# A minibinder against a Planctomycetota carbonic anhydrase

The binder covers a patch of carbonic anhydrase from Planctomycetota where an exposed loop and an acidic helix lie beside several strands. The surface offers carboxylates, accessible backbone groups and a scattering of methionine, aliphatic and aromatic side chains.

Target sequence: MKNITKGVRRFQTEVFPHQKSAYESMARRQQRPMAVFVACSDSRVMPTEFTQTEPGDLFFVRNAGNIIPPHGAPAGGEAATIEYAVRVLGIRQIIVCGHSQCGAMQAIVDTPEQLESLPSVRAWLHHADATRQIVNHKYPDLHGEERLVAAIEENVLVQINNLSTHPSIAMLLATGELKVFGWYFDIATGMVHHYNPETRMFEELDEDHESVSPIPLREHL

Starting binder: MLTPEEQEFIDQYLLRHLHIVVHMIRRAEAAGDDGTEIERGMADRYIAKLPNRTAAEIEAYLNR

The two are predicted to dock like this:
């Protein structure tokens, strides 16, 4: 706690004075974030840092496993936060970002017995049950770290599919007004991959990547 | 200039993503699907980023 408090004082004495007009400008105006950023609560994931964005640029949803419960799921903050973002703040870009060495995905695909002593985490991770089944079907011969990476990437797509079940999101997707992106952040290398819907693979991010659209349910029906 | 440890992190990252792509190729071939040109192109790009690994070393990794 002492080091966190010292950090607050350093911010107040060494950082804020040089950024005062920017903070005053933000305080006088409604926030106008560029995107909703859905990420894991993992302390090694710092989205503003690896995107080089500024305070006010990203609207965050952070939880264990970068999970978006489907519409109608038991109460959680994710649905309300996302609804506020699109309806009140007018945000039209959503990034769902998984990350390397995700403990939640490890538990789902490799060590589910660890969840027996964690009833709240176990209940929460049910929103990623499809991830385990998809990985078992698509990657039966992968194991170890490759299997974990595949699970992390597939979970991003599962959570985007859950996002698409929300009425305010489904409407904006159907009209093409909302753009949704699937990302993967590698902690050890700093590399970011994005899901390319044309190739159906996660690929190294370039400057002009394509949007991800959660389309499959309507096209399959 | 990367240290040997830093280079090993990069190599392992590249090998993992290469393995995932090769798995997709192997699965498609087993199903009689020969439309894997995009996947093979991506695999080639990953292999090109591993110039300090021999073809034998990469193949051994992909078969573990």
């Amino acid at each position: 706690m002492k080091n966190i408090t010292k950090g607050v004082r350093r911010f107040q004495t060494e950082v804020f004075p040089h950024q005062k007009s920017a903070y005053e400008s933000m305080a006088r105006r409604q926030q106008r974030p560029m995107a909703v950023f859905v990420a894991c609560s993992d302390s090694r994931v710092m989205p503003t840092e690896f995107t080089q964005t500024e305070p006010g640029d990203l609207f965050f949803v952070r939880n264990a496993g970068n999970i978006i419960p489907p519409h109608g799921a038991p109460a959680g903050g994710e649905a309300a936060t996302i609804e506020y973002a699109v309806r009140v703040l007018g945000i039209r870009q959503i990034i769902v970002c998984g990350h390397s060495q995700c403990g939640a995905m490890q538990a789902i695909v490799d060590t589910p017995e660890q969840l027996e002593s964690l009833p709240s985490v176990r209940a929460w991770l049910h929103h990623a049950d499809a991830t385990r089944q998809i990985v078992n079907h698509k990657y039966p011969d992968l194991h170890g770290e490759e299997r974990l990476v595949a699970a992390i990437e597939e979970n991003v797509l599962v959570q985007i599919n859950n996002l698409s079940t929300h009425p305010s999101i489904a409407m904006l997707l159907a009209t093409g007004e909302l753009k949704v992106f699937g990302w993967y952040f590698d902690i050890a290398t700093g590399m970011v991959h994005h899901y390319n819907p044309e190739t159906r693979m996660f690929e190294e991010l370039d400057e002009d990547h394509e949007s991800v659209s959660p389309i499959p349910l309507r096209e399959h029906l | 200039m990367l240290t040997p440890e830093e280079q090993e992190f990069i190599d392992q990252y590249l090998l993992r993503h290469l393995h995932i792509v090769v798995h997709m190729i192997r699965r498609a071939e087993a199903a009689g699907d020969d439309g894997t040109e995009i996947e093979r192109g991506m695999a080639d790009r990953y292999i090109a980023k591993l110039p300090n690994r021999t073809a034998a070393e990469i193949e051994a990794y992909l078969n573990r």

The binder has 64 residues in three helices, so every residue numbered 100 or above is the target's. Helix 1 lies across the patch, helix 2 meets the target between T199 and E204, and helix 3 reaches target E146. All structures and outcomes here are computed predictions, not measurements. Each mutant is made from the best design so far, the baseline, and compared with it.

1. Grafting I10M/H19K onto the starting design improves its predicted grip on the target. On helix 1, M10 keeps the isoleucine's contact with target T189 and also reaches M191. K19 still lies against target E146, but gives up the histidine's hydrogen bond to it and its contact with L142. Wider nonpolar packing or a positive charge beside the acidic helix could explain the gain. Both substitutions enter the baseline.

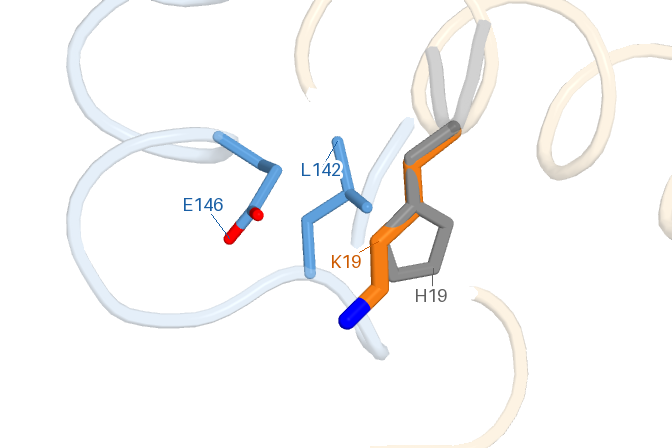
H19K beside target L142 and E146, with the old side chain gray, the new one orange and target residues blue. Throughout, dashed lines are the polar contacts of just the one model drawn; the text goes by what most predictions agree on, which may be fewer bonds.

2. Next is H17S/I38T/Y61L, which is predicted to reduce binding sharply. Each helix loses a contact: H17 with target Y184 and H193, I38 with T199, and Y61 its hydrogen bond to E146. The binder settles differently, with S17 grazing target Y139 and L142, T38 free, and L61 against T199 and M201. No one substitution can be blamed, and none is kept.

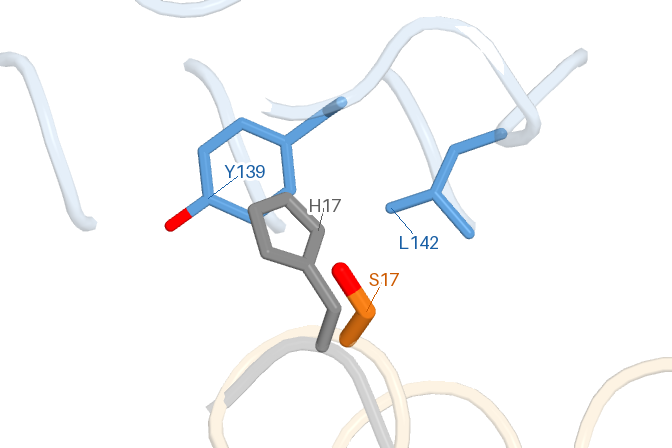
H17S in superposed binders, with target Y139 and L142.

3. The H23N/R27E mutant seems, in the model, to bind far less strongly than the baseline. Both positions on helix 1 face the target's loop, where H23 hydrogen-bonds to the K138 backbone and rests on Y139, D141 and L142, while R27 bonds to the H137 backbone. The mutant cannot be placed reliably. Plausibly asparagine covers too little of the loop, and glutamate cannot donate a hydrogen bond as arginine does. The baseline stands.

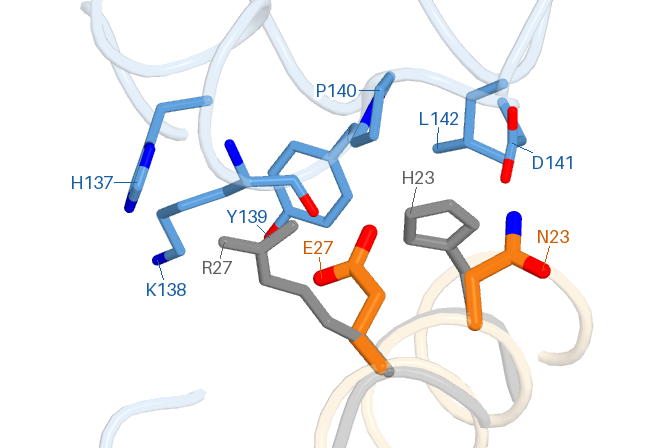
H23N/R27E overlaid beside target residues H137 through L142.

4. Putting Y13A into the baseline leaves its predicted grip about the same. This helix 1 tyrosine covers target D186, T189, M191 and H193 and hydrogen-bonds to H193, whereas alanine only brushes D186 and T189. Binder H17 may compensate, since it picks up target V149 and a hydrogen bond to E153. A side chain with many contacts can evidently be dispensable, though with no gain Y13 stays.

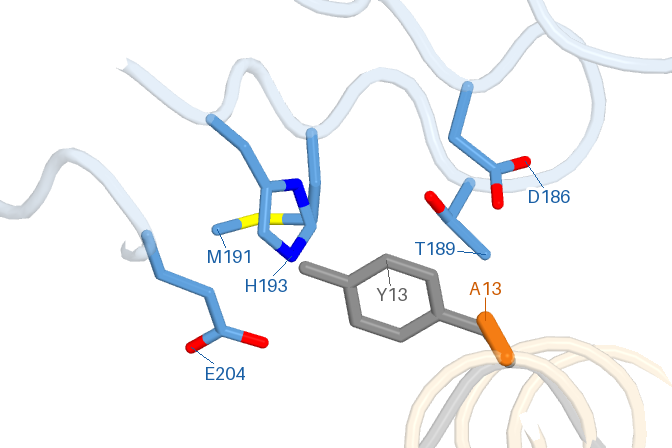
Y13A with target D186, T189, M191, H193 and E204.

5. For H17Y/K19E/R27Q, the prediction is much weaker binding. No dependable arrangement emerges, so only the old contacts offer clues. Tyrosine may crowd the site H17 occupies against target Y184 and H193, E19 would put a negative charge beside E146, and glutamine may fall short of R27's contacts with H137 and K138. All three are dropped.

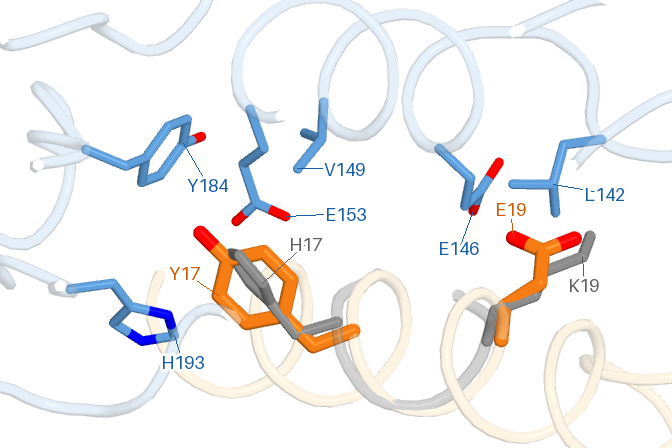
H17Y/K19E overlaid near target E146, Y184 and H193.

6. The H23Y mutant is predicted to bind more strongly than the baseline. Tyrosine keeps the packing against target Y139, D141 and L142, while the backbone hydrogen bond moves from K138 to D141. Nearby, binder I20 gains contact with target E146, and binder V21 with M201. The longer ring with its polar tip probably fits this loop better. Y23 joins the baseline.

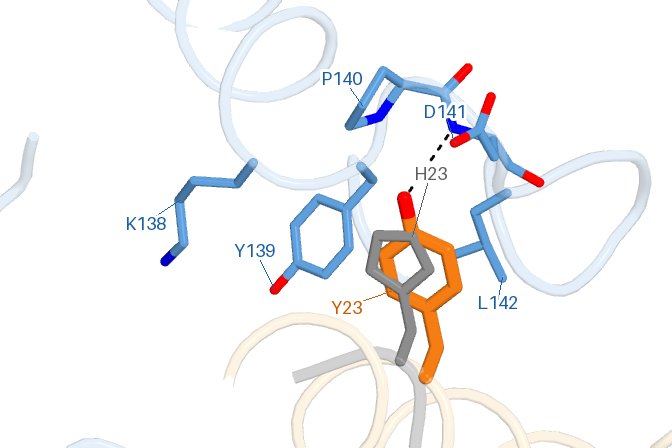
H23Y with target residues K138 through L142.

7. Adding Y13R/I20K greatly loosens the modelled grip, and the binder has no convincing placement. In the baseline, Y13 lies over target M191 and H193, and I20, midway along helix 1, sits against E146 and V149. Since losing the Y13 ring was tolerated earlier, I suspect the cost of putting lysine against nonpolar V149, although R13 could do its own harm. Neither is kept.

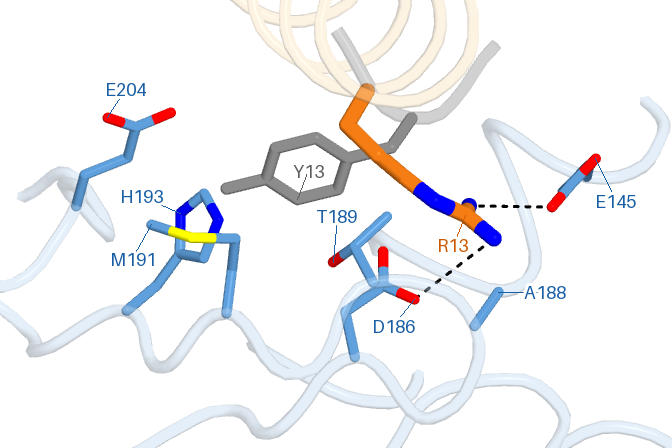
Y13R with target E145, D186, M191 and H193 among the surrounding residues.

8. With R16Q/Y23R, the computed result is a large loss of binding. R16, on helix 1, forms salt bridges with target E145 and D186 that neutral glutamine cannot make. Arginine at 23 removes the ring that lies on target Y139, D141 and L142. Either could matter, but the modelled complex is too uncertain to show new contacts. The baseline is unchanged.

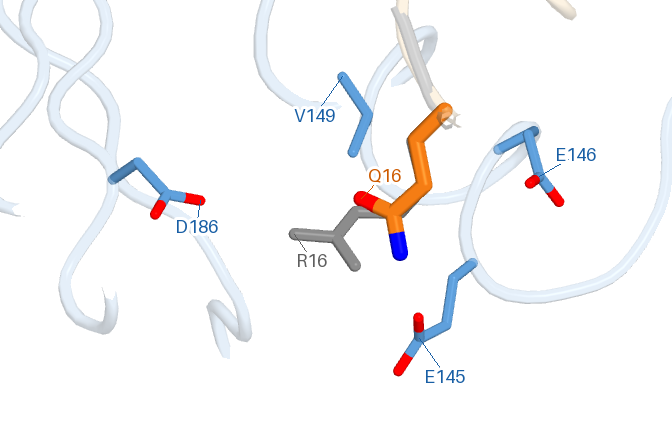
R16Q overlaid beside target E145, E146, V149 and D186.

9. It appears from the model that M10R/Y23N/M24R binds far more weakly than the baseline. M10 had rested on target T189 and M191, M24 on M201, and Y23 on the loop. The binder now repositions, with R10 against target T199 and M201, R24 paired with E145 and D186, and N23 without a lasting partner. The new salt bridges apparently do not repay the lost packing, and the mutant is set aside.

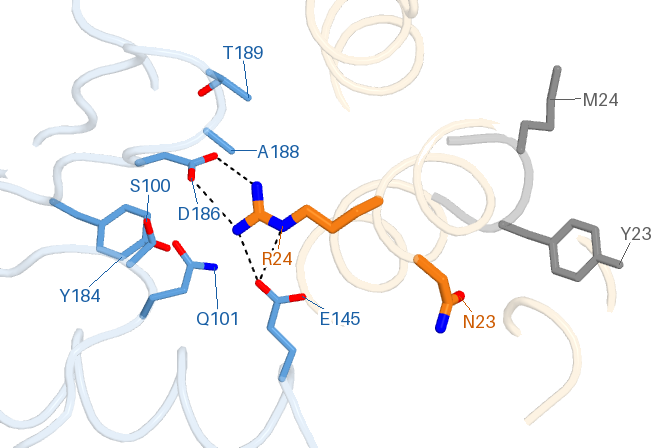
M24R/Y23N in superposed binders, with target E145, Y184 and D186 among the residues drawn.

10. Introducing Y13N/I20N/R27M severely weakens the predicted grip, leaving no well-defined complex. Small polar asparagines replace Y13 over the target's strands and I20 against E146 and V149, while methionine cannot reproduce R27's hydrogen bond to the H137 backbone. The damage may be spread along helix 1, and nothing is carried forward.

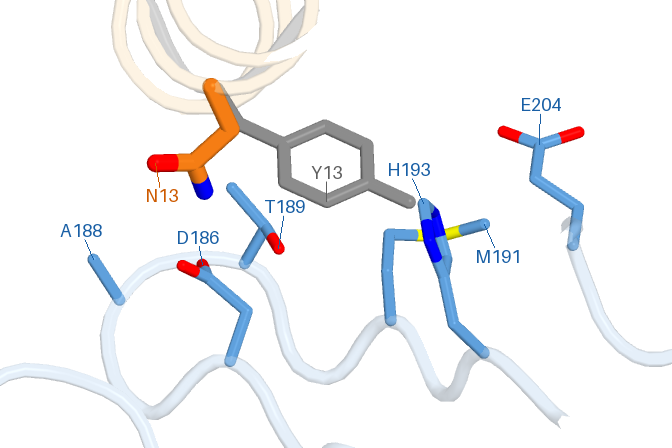
Y13N overlaid near target D186, T189, M191 and H193.

11. For R16A alone, the prediction is reduced binding. The salt bridges to target E145 and D186 disappear, and alanine scarcely reaches E146. Binder H17 gains target V149 and E153, and K19 gains L142, while V21 loses M201. H17 made the same adjustment in mutant 4, but here it is not enough, suggesting that the charge pairing matters. R16 stays.

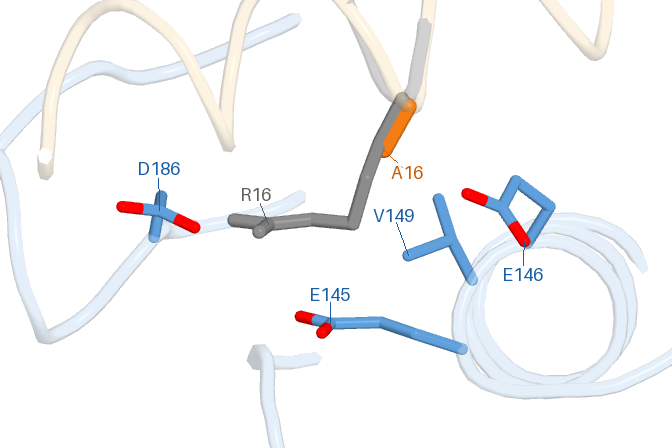
R16A with target E145, E146, V149 and D186.

12. The M10R/H17R/Y23N mutant is expected to bind much less strongly than the baseline. The binder shifts, and R17 exchanges the histidine's packing on target Y184 and H193 for a salt bridge to E153 and a hydrogen bond to H193. As in mutant 9, position 10 moves from target T189 and M191 to T199 and M201, and N23 lets go of the loop. That casts suspicion on the shared substitutions without separating them. The baseline holds.

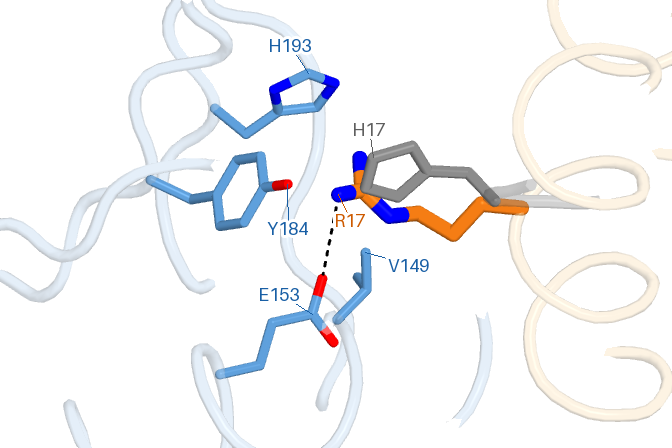
H17R with target V149, E153, Y184 and H193.

13. Grafting R27H/K49H onto the baseline loosens its computed grip. R27 had bonded to the target's H137 backbone and touched K138 and P140, while K49 on helix 2 formed a salt bridge with E204. Neither histidine holds a contact, probably because it is shorter and mostly uncharged. Their shares of the loss are unknown, and both are discarded.

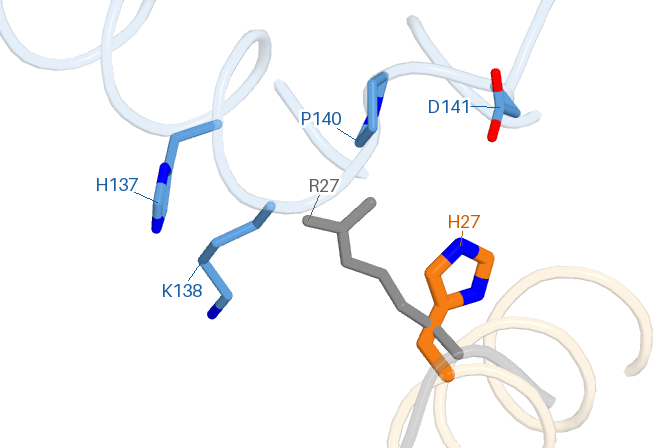
R27H with target H137, K138, P140 and D141.

14. Next is P51T, which is predicted to do essentially nothing to binding. The position lies in a binder loop, and neither proline nor threonine makes a persistent contact with the target. The baseline keeps its proline.

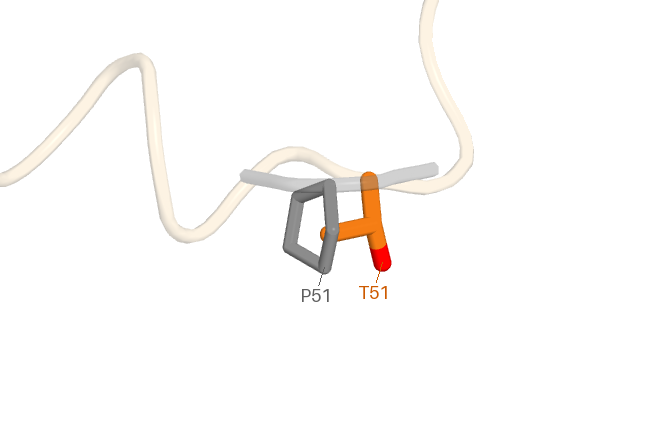
P51T, with no target residue near enough to draw.

15. In the model, R16S/Y23F binds far less strongly than the baseline. S16 touches target E146 but loses the salt bridges to E145 and D186. F23 still covers the loop from Y139 to L142, but lacks the hydrogen bond to D141. Binder I20, V21 and R27 also lose contact with target E146, M201 and P140, respectively. The drop exceeds that of R16A, hinting that the tyrosine hydroxyl matters, though serine and alanine need not behave alike. Neither substitution is kept.

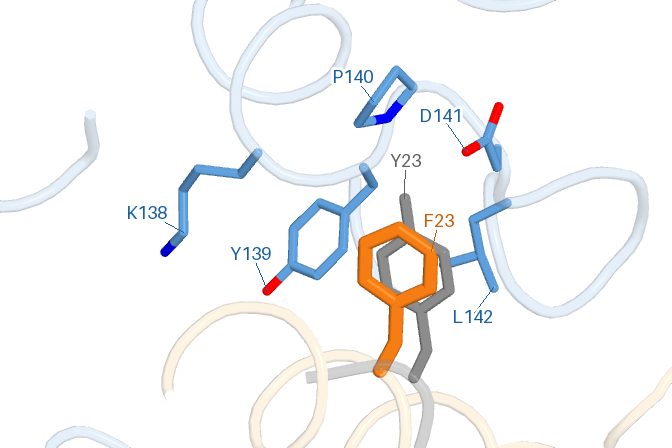
Y23F with target residues K138 through L142.

16. Adding Y23H/M42A weakens the predicted grip. H23 returns its hydrogen bond to the target's K138 backbone, and binder I20 trades target E146 for A150. On helix 2, A42 keeps the methionine's contact with target M201 but loses E203. Undoing mutant 6 could account for the decline, so the cost of M42A remains uncertain. Y23 and M42 stay.

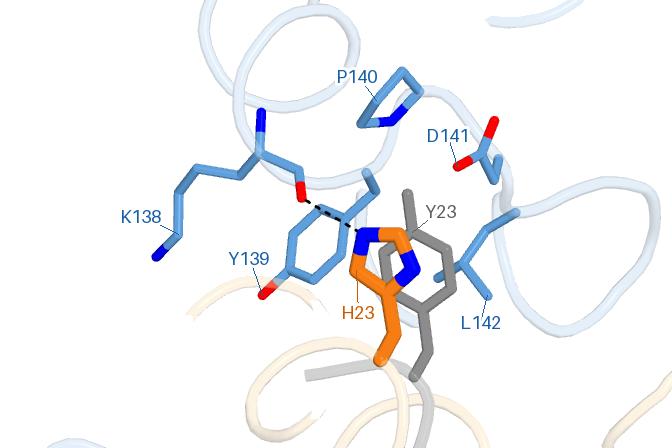
Y23H with target residues K138 through L142.

17. For F9N/P51T/A55P, the prediction is enhanced binding. N9 on helix 1 touches target A188 just as phenylalanine did. Positions 51 in the loop and 55 in helix 3 have no stable target contact before or after, and binder V21 loses target M201. The contacts do not explain the gain, and P51T alone made little difference. All three enter the baseline.

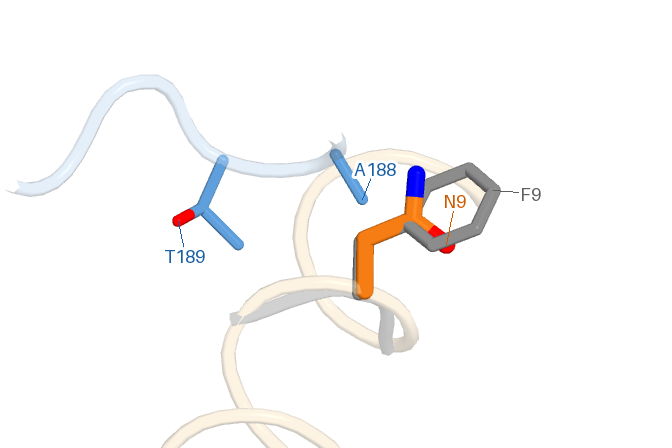
F9N with target A188 and T189.

The best design is mutant 17, carrying F9N/I10M/H19K/H23Y/P51T/A55P. Its interface is modelled with confidence, and it is predicted to bind far better than the starting design.

Final binder: MLTPEEQENMDQYLLRHLKIVVYMIRRAEAAGDDGTEIERGMADRYIAKLTNRTPAEIEAYLNR

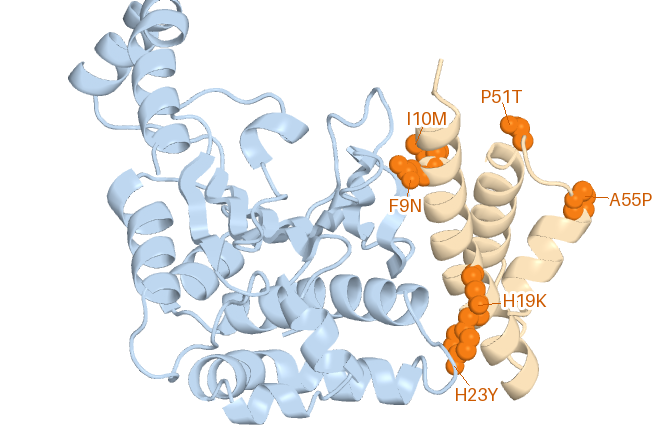
The final complex, with the target pale blue, the binder pale orange and side chains that differ from the start as orange spheres.

Against this target, the predictions favor a helix that engages both the acidic patch and the exposed loop. The clearest preferences are arginine at binder position 16, bridging target E145 and D186, and tyrosine at 23, lying on Y139, D141 and L142 and bonding to the backbone. Evidence from combined substitutions also supports nonpolar side chains at 10, 20 and 24, facing target M191, V149 and M201, and long basic ones at 19, 27 and 49, near E146, the H137 backbone and E204. H17, I38, M42 and Y61 are reasonable to retain, though none is tested alone, while position 13 tolerates alanine and 51 threonine. The predictions argue against removing the charge at 16, shortening the side chains that reach the target's loop, or trading nonpolar and aromatic packing for charged or small polar residues at several positions at once, even when new salt bridges form.